# Mutations at the interface of an antibody Fv and a DUF2442 protein

The starting design was an antibody Fv modelled against a DUF2442 domain-containing protein from the Terrabacteria group. Every structure and binding effect described here was computed rather than measured.

Target sequence: MGKGALLDEVVAGPVPCEPDIVSVTAEPGHRVLLEYETGERRRFDVSPYIHGDFYGALNDEDYFKQVQVMAGGMVIGWPNGQDIAPDDLYELSEPVE

Starting design: VH: QVQLVQSGAEVKKPGASVKVSCKASLYNIYVGPLNWMRQAPGQGLEWMGWIIPLFDEPTYADKFQGRVTFTLDTSISTAYMELSRLRSDDTAVYYCARMDNKAGAGSNLDIWGQGTLVTVSS VL: DVVMTQSPLSLPVTLGQPASISCRSSQSLVDSNGATLLHWYLQKPGQSPQLLIYEVSNRASGVPDRFSGSGSGTDFTLKISRVEAEDVGVYYCMQGHQTPFTFGQGTKLEIK

Structure prediction before any mutation:
Amino acid sequence: MGKGALLDEVVAGPVPCEPDIVSVTAEPGHRVLLEYETGERRRFDVSPYIHGDFYGALNDEDYFKQVQVMAGGMVIGWPNGQDIAPDDLYELSEPVE
Amino acid sequence: QVQLVQSGAEVKKPGASVKVSCKASLYNIYVGPLNWMRQAPGQGLEWMGWIIPLFDEPTYADKFQGRVTFTLDTSISTAYMELSRLRSDDTAVYYCARMDNKAGAGSNLDIWGQGTLVTVSS
Amino acid sequence: DVVMTQSPLSLPVTLGQPASISCRSSQSLVDSNGATLLHWYLQKPGQSPQLLIYEVSNRASGVPDRFSGSGSGTDFTLKISRVEAEDVGVYYCMQGHQTPFTFGQGTKLEIK
Repeated sequence: MGKGALLDEVVAGPVPCEPDIVSVTAEPGHRVLLEYETGERRRFDVSPYIHGDFYGALNDEDYFKQVQVMAGGMVIGWPNGQDIAPDDLYELSEPVE
Repeated sequence: QVQLVQSGAEVKKPGASVKVSCKASLYNIYVGPLNWMRQAPGQGLEWMGWIIPLFDEPTYADKFQGRVTFTLDTSISTAYMELSRLRSDDTAVYYCARMDNKAGAGSNLDIWGQGTLVTVSS
Repeated sequence: DVVMTQSPLSLPVTLGQPASISCRSSQSLVDSNGATLLHWYLQKPGQSPQLLIYEVSNRASGVPDRFSGSGSGTDFTLKISRVEAEDVGVYYCMQGHQTPFTFGQGTKLEIK
């Protein structure tokens, strides 16, 4: 699992801990392909998050392609610090086979 | 359910420093920039800057550059704002607030701490 | 910096009557994707601000539908169709388009 201090807080009850992400690949249409440590692959649409000056930077395709797995696999992020909530990444993505 | 809980009120003398804490509970520290605002008594809101948790990278509004420091301790899910060389016009309630990073939300501030009153008096 | 100007600054209203608050920005708040980054907050007495409306017209979770927002570019309006006692407080518009983020001066809504 990830290294962040927030993972030391008890996440008891209804919200399970997501598996770690081992790779992310940018795809056309502001989508990303996620690979989890379990071997599961999921596709996530980033388009709904691209608003404002800070997150709006993701609209630039050359910048969007710079997405990386960060925080030891807990999140994906971009060089200027944009990230997406890990819950959203897992819960709102679609499985890929 | 997600909360930002701030440290208690402080009374300081001019020239001192104050350090306000903002602890995140029940959420991941990688949820977008954490913002700091202040509100002098009977006055409006003033943005002081933000810290980007993913890179522990602060940005300060020009007015506060050189006097304010934002830090993050990820091991206890806590952010800090330290303001130095306090003046009487620094008397205010200080707030931390999270920038919303959910779909369709934009750059609004959706979760606020309860505020920390800092009183600077001689 | 983007200057946000609210009017009126004081708004006494009779219970059950409508209220309207204007907010004007010194620059367009439209981003490169066409979204308009103008938000409204309510600060009830003794409380921290709470998000009321985001991106001009979207109500935050739990906000009653008597609250509505409108506007474009630089001119924005918050309306309350029928004021209730719980609506008392100070209303702020905020631009989230560019740093430093800036707020209007606030509009104090009171029941007269």

The prefixes H: and L: mark the binder's heavy and light chains, and unprefixed residues belong to the target. Numbering is sequential along each chain and follows no antibody scheme.

In CDR-H1, H:Tyr30 lay against target Ala71 and Met74, while the backbone of H:Gly32 hydrogen-bonded to Asp83. Hydrophobic side chains from CDR-H2 covered Phe54, Met70 and the loop from Pro79 to Gly81. CDR-H3 met Pro48, Tyr49 and Tyr55, and CDR-L1 followed the loop from Ile50 to Gly52. Each mutant was built on and compared with the best design so far, termed the reference.

## Tyrosine in place of L:Ala35

L:Ala35 in CDR-L1 rested against target His51. Tyrosine in its place yielded a tighter predicted binder and was carried forward. The tyrosine kept the His51 contact, and nearby L:Asn33 gained a hydrogen bond to Asn59. An aromatic ring probably offered the histidine a broader packing surface than a methyl group could.

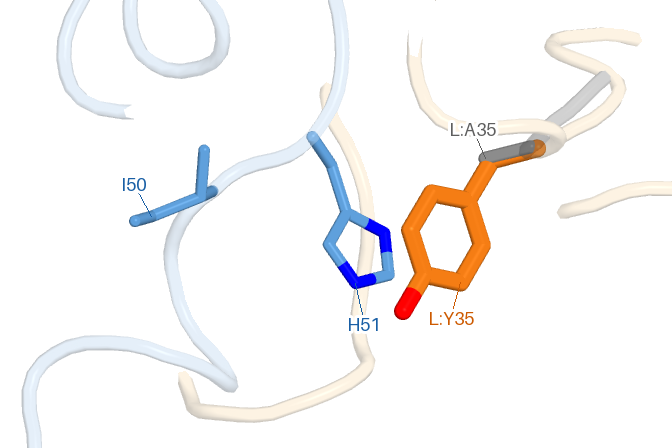
Tyrosine (orange) in place of L:Ala35 (gray), beside target Ile50 and His51 (blue). Here and below, any dashes link polar atoms that lie close in one sampled model; the discussion ignores those that don't recur across predictions.

## Histidine in place of H:Gly32

H:Gly32 in CDR-H1 bonded to target Asp83 through its backbone. What histidine here did to predicted binding was weaken it. The histidine found no stable partner and the binder shifted, separating H:Pro33 from Phe54, although H:Lys102 gained a salt bridge to Asp87. The loop may have had no room for a large side chain in its original position.

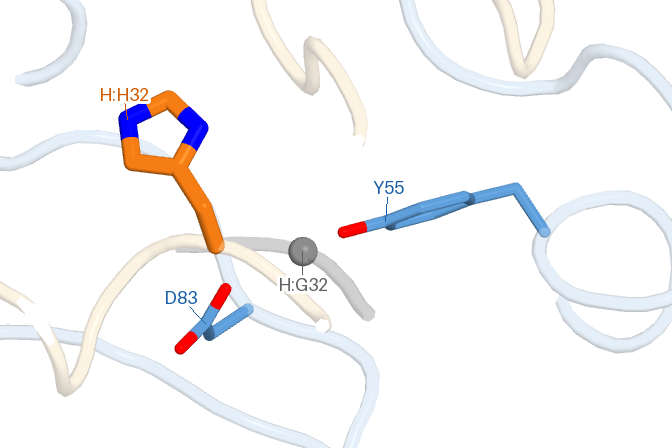
Histidine in place of H:Gly32, with target Tyr55 and Asp83.

## Threonine in place of H:Leu54

H:Leu54 in CDR-H2 lay against target Met70 and Gly81. As far as predicted binding went, threonine here was detrimental. It hydrogen-bonded to the Gly81 backbone, but the pose moved and both this residue and H:Phe55 lost Met70. The polar bond apparently did not repay the loss of hydrophobic packing.

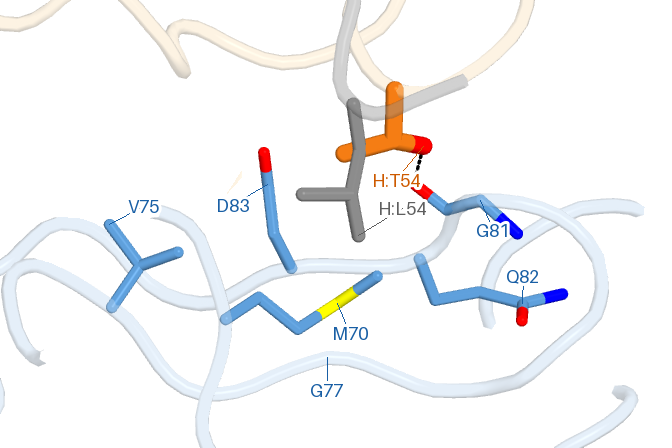
Threonine in place of H:Leu54, with target Met70, Val75, Gly81 and Asp83.

## Phenylalanine in place of H:Leu54

The same leucine, in contact with Met70 and Gly81, was next replaced by phenylalanine. Set against the reference, this mutant was predicted to bind more weakly. The ring kept Met70 and reached Val75 and Asp83, but left Gly81 as the binder resettled. CDR-H3 gained hydrogen bonds, while packing on Pro48 and Asn59 was lost, suggesting that the larger ring fitted only at a cost elsewhere.

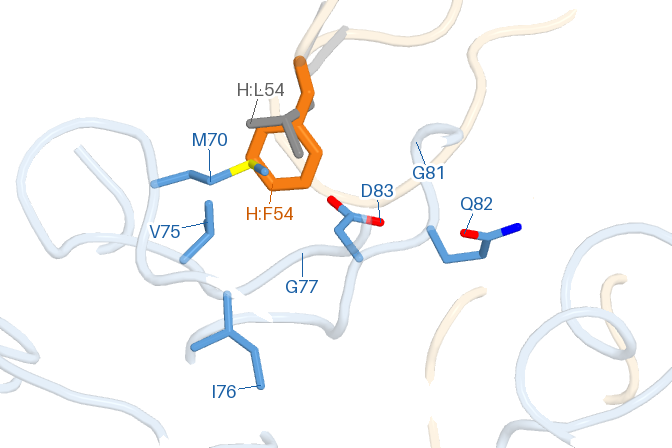
Phenylalanine in place of H:Leu54, with the old binder laid onto the new pose near target Met70, Val75, Gly81 and Asp83.

## Tryptophan in place of H:Asn101

H:Asn101 in CDR-H3 touched target Tyr55. Tryptophan in its place yielded a binder computed to be equivalent to the reference, and it was not retained. The indole reached Tyr49 and Ile84 as well as Tyr55. Other contacts formed, but H:Val31 lost Ala85 and H:Ala103 lost Pro48, so gains and losses may have cancelled.

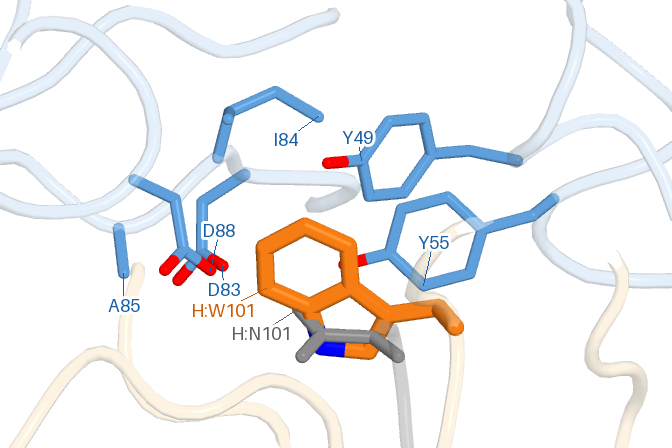
Tryptophan in place of H:Asn101, with target Tyr49, Tyr55 and Ile84.

## Phenylalanine in place of H:Tyr30

H:Tyr30 in CDR-H1 sat against target Ala71 and Met74. The modelled effect of phenylalanine was to strengthen binding, and this mutant became the reference. In the shifted pose the ring only grazed Asp83, but H:Val31 gained Asp83 and Ile84, and H:Leu54 also reached Asp83. H:Trp50 lost Phe54. Any benefit of removing the hydroxyl therefore seemed to come through the repositioning of other residues.

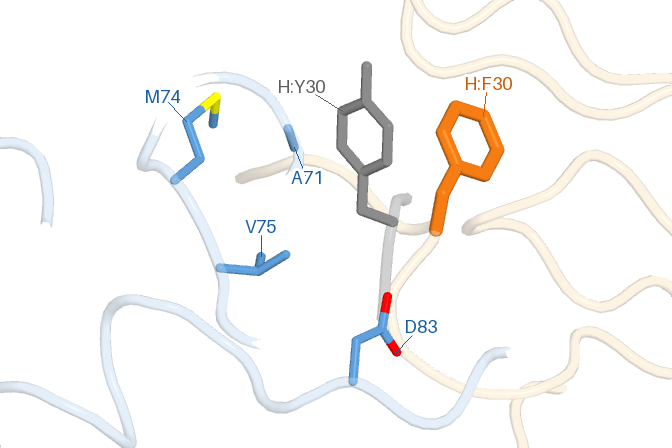
Phenylalanine in place of H:Tyr30, with target Ala71, Met74, Val75 and Asp83.

## Glycine in place of H:Ala105

H:Ala105 in CDR-H3 made only marginal contact with target Pro48 and His51. For predicted binding, glycine here was neutral, and the alanine stayed. Glycine brushed the same residues, suggesting that the methyl group contributed little.

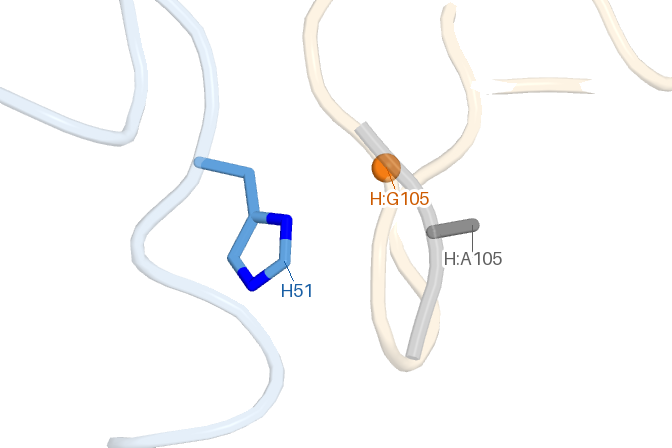
Glycine in place of H:Ala105, near target His51.

## Threonine in place of L:Tyr35

L:Tyr35, which lay against target His51, was replaced by threonine. Compared with the reference, the mutant was predicted to bind far more weakly. Threonine scarcely reached His51, and L:Asn33 lost both its hydrogen bond to the Gly56 backbone and its packing on Asn59. The short, branched side chain probably could neither cover the histidine nor support the adjoining part of CDR-L1.

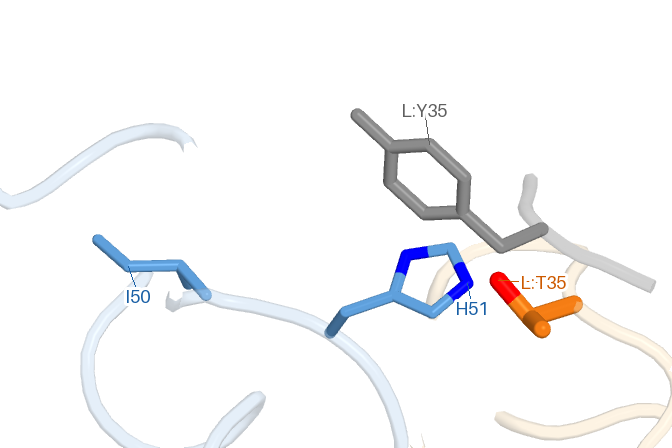
Threonine in place of L:Tyr35, with target Ile50 and His51.

## Alanine in place of H:Val31

H:Val31 in CDR-H1 contacted target Asp83, Ile84 and Ala85. Alanine in its place yielded a looser predicted binder. Only a faint contact with Asp83 remained, and H:Leu54 lost that residue, although H:Trp50 regained Phe54. Alanine seemingly gave up the valine's packing without establishing a local interaction to replace it.

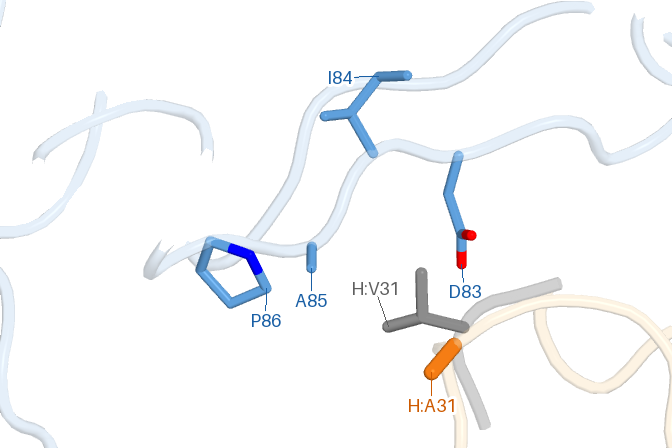
Alanine in place of H:Val31, with target Asp83, Ile84, Ala85 and Pro86.

## Leucine in place of L:His97

L:His97 in CDR-L3 lay just within reach of target Asp53. What leucine did to computed binding was leave it as it was, so the reference stood. The leucine packed against Gly52 and Asp53 and formed a backbone-to-backbone hydrogen bond with the latter. The pose also moved, adding other hydrogen bonds but drawing H:Val31 and H:Leu54 off Asp83, which may have offset the gains.

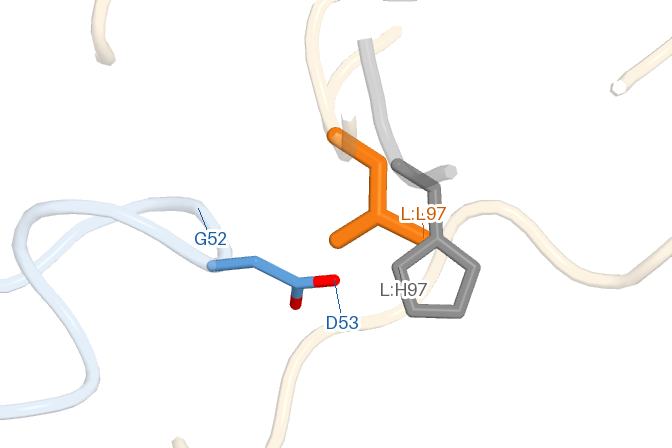
Leucine in place of L:His97, with target Gly52 and Asp53.

## Isoleucine in place of H:Leu54

H:Leu54 now touched target Met70, Gly81 and Asp83. In terms of predicted binding, its isomer isoleucine was detrimental. The same partners were retained and H:Trp50 regained Phe54, so the contacts did not explain the result. Together with the threonine and phenylalanine mutants, it suggested a preference for the particular shape of leucine.

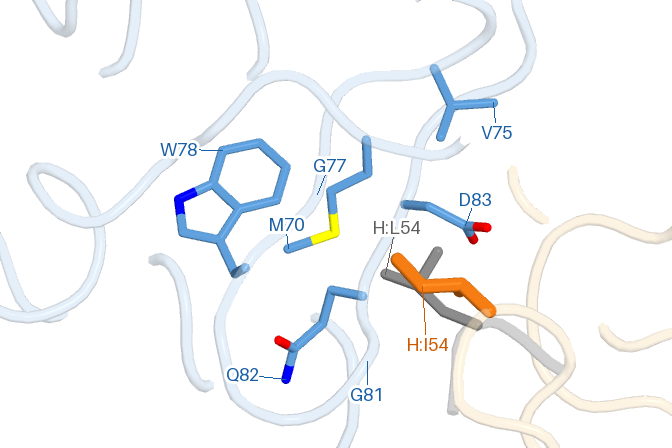
Isoleucine in place of H:Leu54, with target Met70, Gly81 and Asp83.

## Methionine in place of H:Gly32

H:Gly32, still bonded through its backbone to target Asp83, was replaced by methionine. Relative to the reference, the mutant bound far more weakly in the model. The hydrogen bond gave way to a glancing contact, H:Val31 lost Ile84, and L:Asn33 lost its bond to Gly56. Since histidine had also fared poorly, the position probably depended on the small size or backbone freedom of glycine.

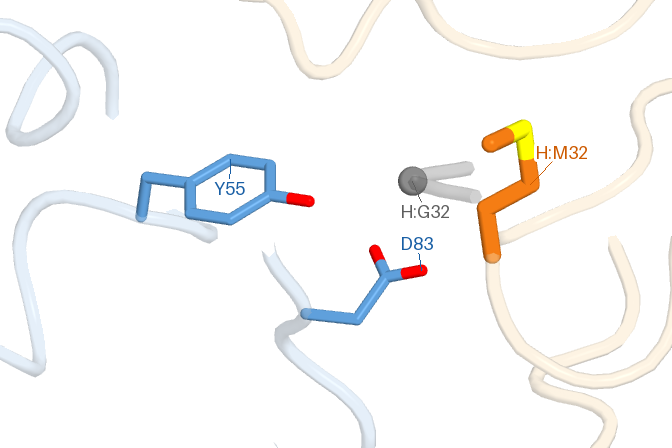
Methionine in place of H:Gly32, with target Tyr55 and Asp83.

## Glycine in place of H:Val31

H:Val31 lay along target Asp83, Ile84 and Ala85. Glycine in its place yielded a tighter predicted binder, which became the reference. The backbone hydrogen bond to Asp83 passed from H:Gly32 to H:Gly31, and H:Phe30 settled onto the nonpolar patch of Ala71, Met74 and Val75. Glycine can adopt backbone angles unfavorable to other residues, which may explain why it allowed this rearrangement when alanine had not.

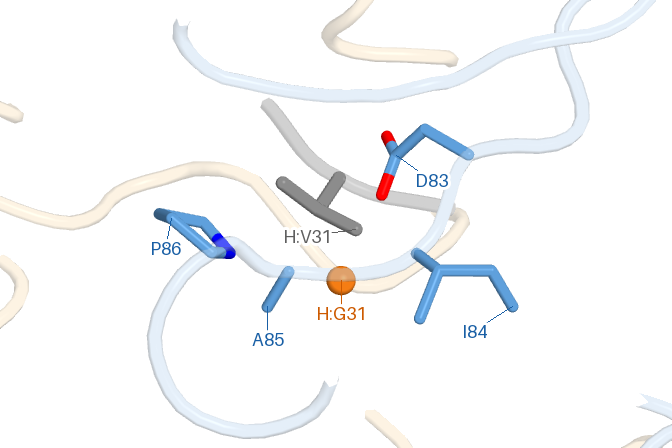
Glycine in place of H:Val31, with target Asp83, Ile84, Ala85 and Pro86.

## Phenylalanine in place of L:Glu55

L:Glu55 in CDR-L2 both touched and hydrogen-bonded to target His51. The predicted effect of phenylalanine was to weaken binding greatly. The ring still met His51 but could not supply the hydrogen bond. The binder shifted, and although some contacts formed, L:Asn33 lost its bond to Gly56 and its packing on Asn59. The histidine appeared to need a polar partner at this position.

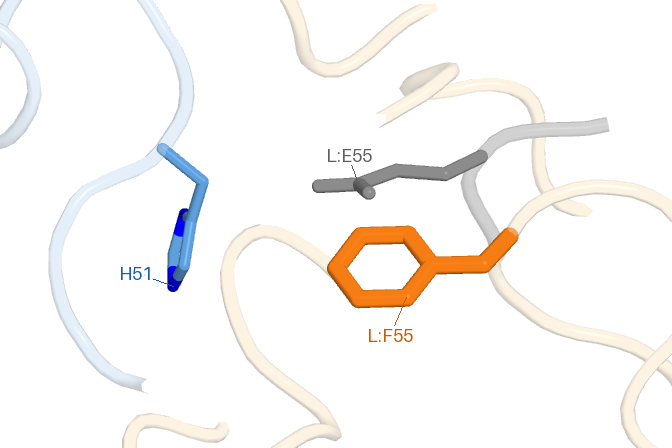
Phenylalanine in place of L:Glu55, beside target His51.

## Glycine in place of H:Ala105, alongside H:Gly31

In the current reference, H:Ala105 rested on target Tyr49 and Tyr55. As far as modelled binding went, glycine was again neutral and was not kept. It left the tyrosines and only skimmed Pro48 and His51, implying that the alanine's packing was worth little even here.

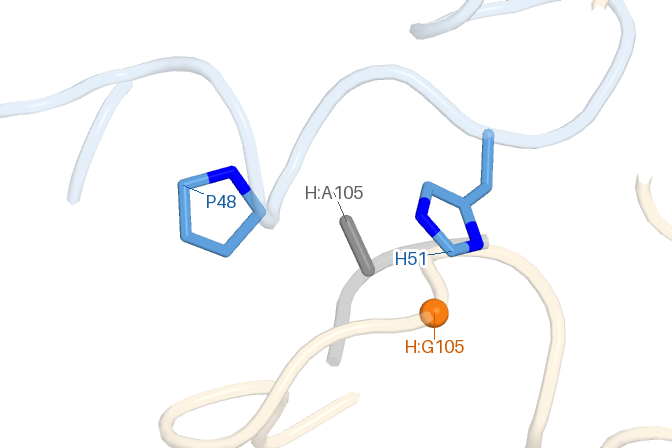
Glycine in place of H:Ala105, with the old binder laid onto the new pose near target Pro48 and His51.

## Tyrosine in place of L:Leu37

L:Leu37 in CDR-L1, which abutted target Gly52, was replaced by tyrosine. Against the reference, this mutant was predicted to bind far more weakly. The tyrosine contacted His51 and Gly52 and hydrogen-bonded to the Gly52 backbone. However, L:Asp31 lost its own bond to that backbone, and L:Asn33 lost its bonds to Gly56 and Asn59. The larger residue probably disrupted a polar network worth more than the contacts it added.

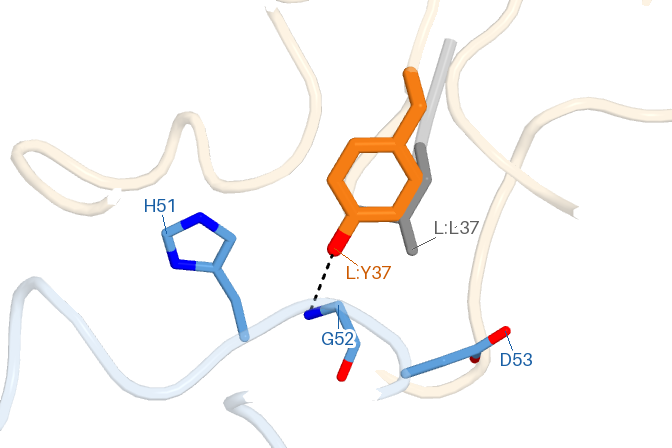
Tyrosine in place of L:Leu37, with target His51, Gly52 and Asp53.

## Phenylalanine in place of L:Tyr35

L:Tyr35 remained against target His51. Phenylalanine in its place yielded a binder predicted to match the reference, and tyrosine was kept. The His51 contact survived removal of the hydroxyl. Given the poorer results with alanine and threonine, the ring was most likely the useful feature.

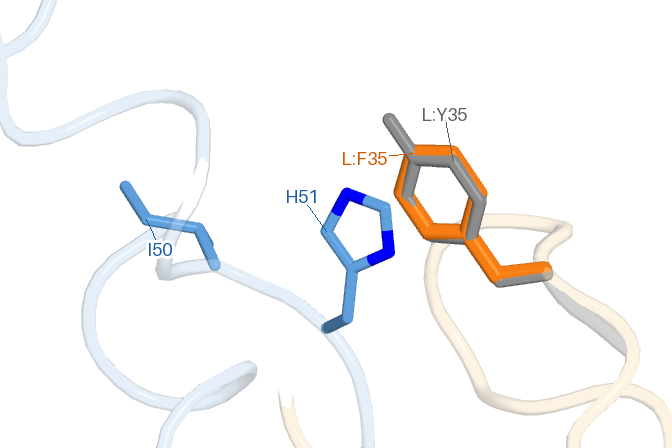
Phenylalanine in place of L:Tyr35, with target Ile50 and His51.

## The resulting design and the target's preferences

The best design overall carried tyrosine in place of L:Ala35, phenylalanine in place of H:Tyr30 and glycine in place of H:Val31. It was predicted to bind far better than the starting design, and its interface was modelled with confidence.

Final design: VH: QVQLVQSGAEVKKPGASVKVSCKASLYNIFGGPLNWMRQAPGQGLEWMGWIIPLFDEPTYADKFQGRVTFTLDTSISTAYMELSRLRSDDTAVYYCARMDNKAGAGSNLDIWGQGTLVTVSS VL: DVVMTQSPLSLPVTLGQPASISCRSSQSLVDSNGYTLLHWYLQKPGQSPQLLIYEVSNRASGVPDRFSGSGSGTDFTLKISRVEAEDVGVYYCMQGHQTPFTFGQGTKLEIK

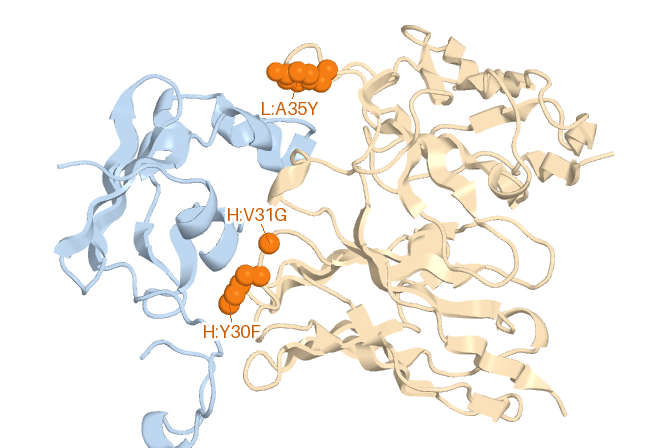
The final complex, with the target in pale blue, the binder in pale orange and the side chains that differ from the start as orange spheres.

Around target His51 and Gly52, the predictions favored an aromatic ring at L:35, a hydrogen-bonding glutamate at L:55 and leucine rather than the bulkier tyrosine at L:37. Each strongly unfavorable mutation at these positions also cost L:Asn33 contacts with Gly56 and Asn59, so that polar network appeared worth preserving.

On the surface running from Met70 to Asp83, the predictions favored phenylalanine at H:30 for the nonpolar patch, and glycines at H:31 and H:32, where the backbone approached Asp83. Leucine at H:54, beside H:Phe55, suited Met70 and Gly81 better than any alternative tested. The mutations tried at H:101, H:105 and L:97 made little difference.

The predictions argued against bulk at H:32 or L:37, a small side chain at L:35, alanine at H:31, and removal of the polar partner of His51. Added contacts alone were a poor guide to predicted binding, since they often came at the expense of others across the interface.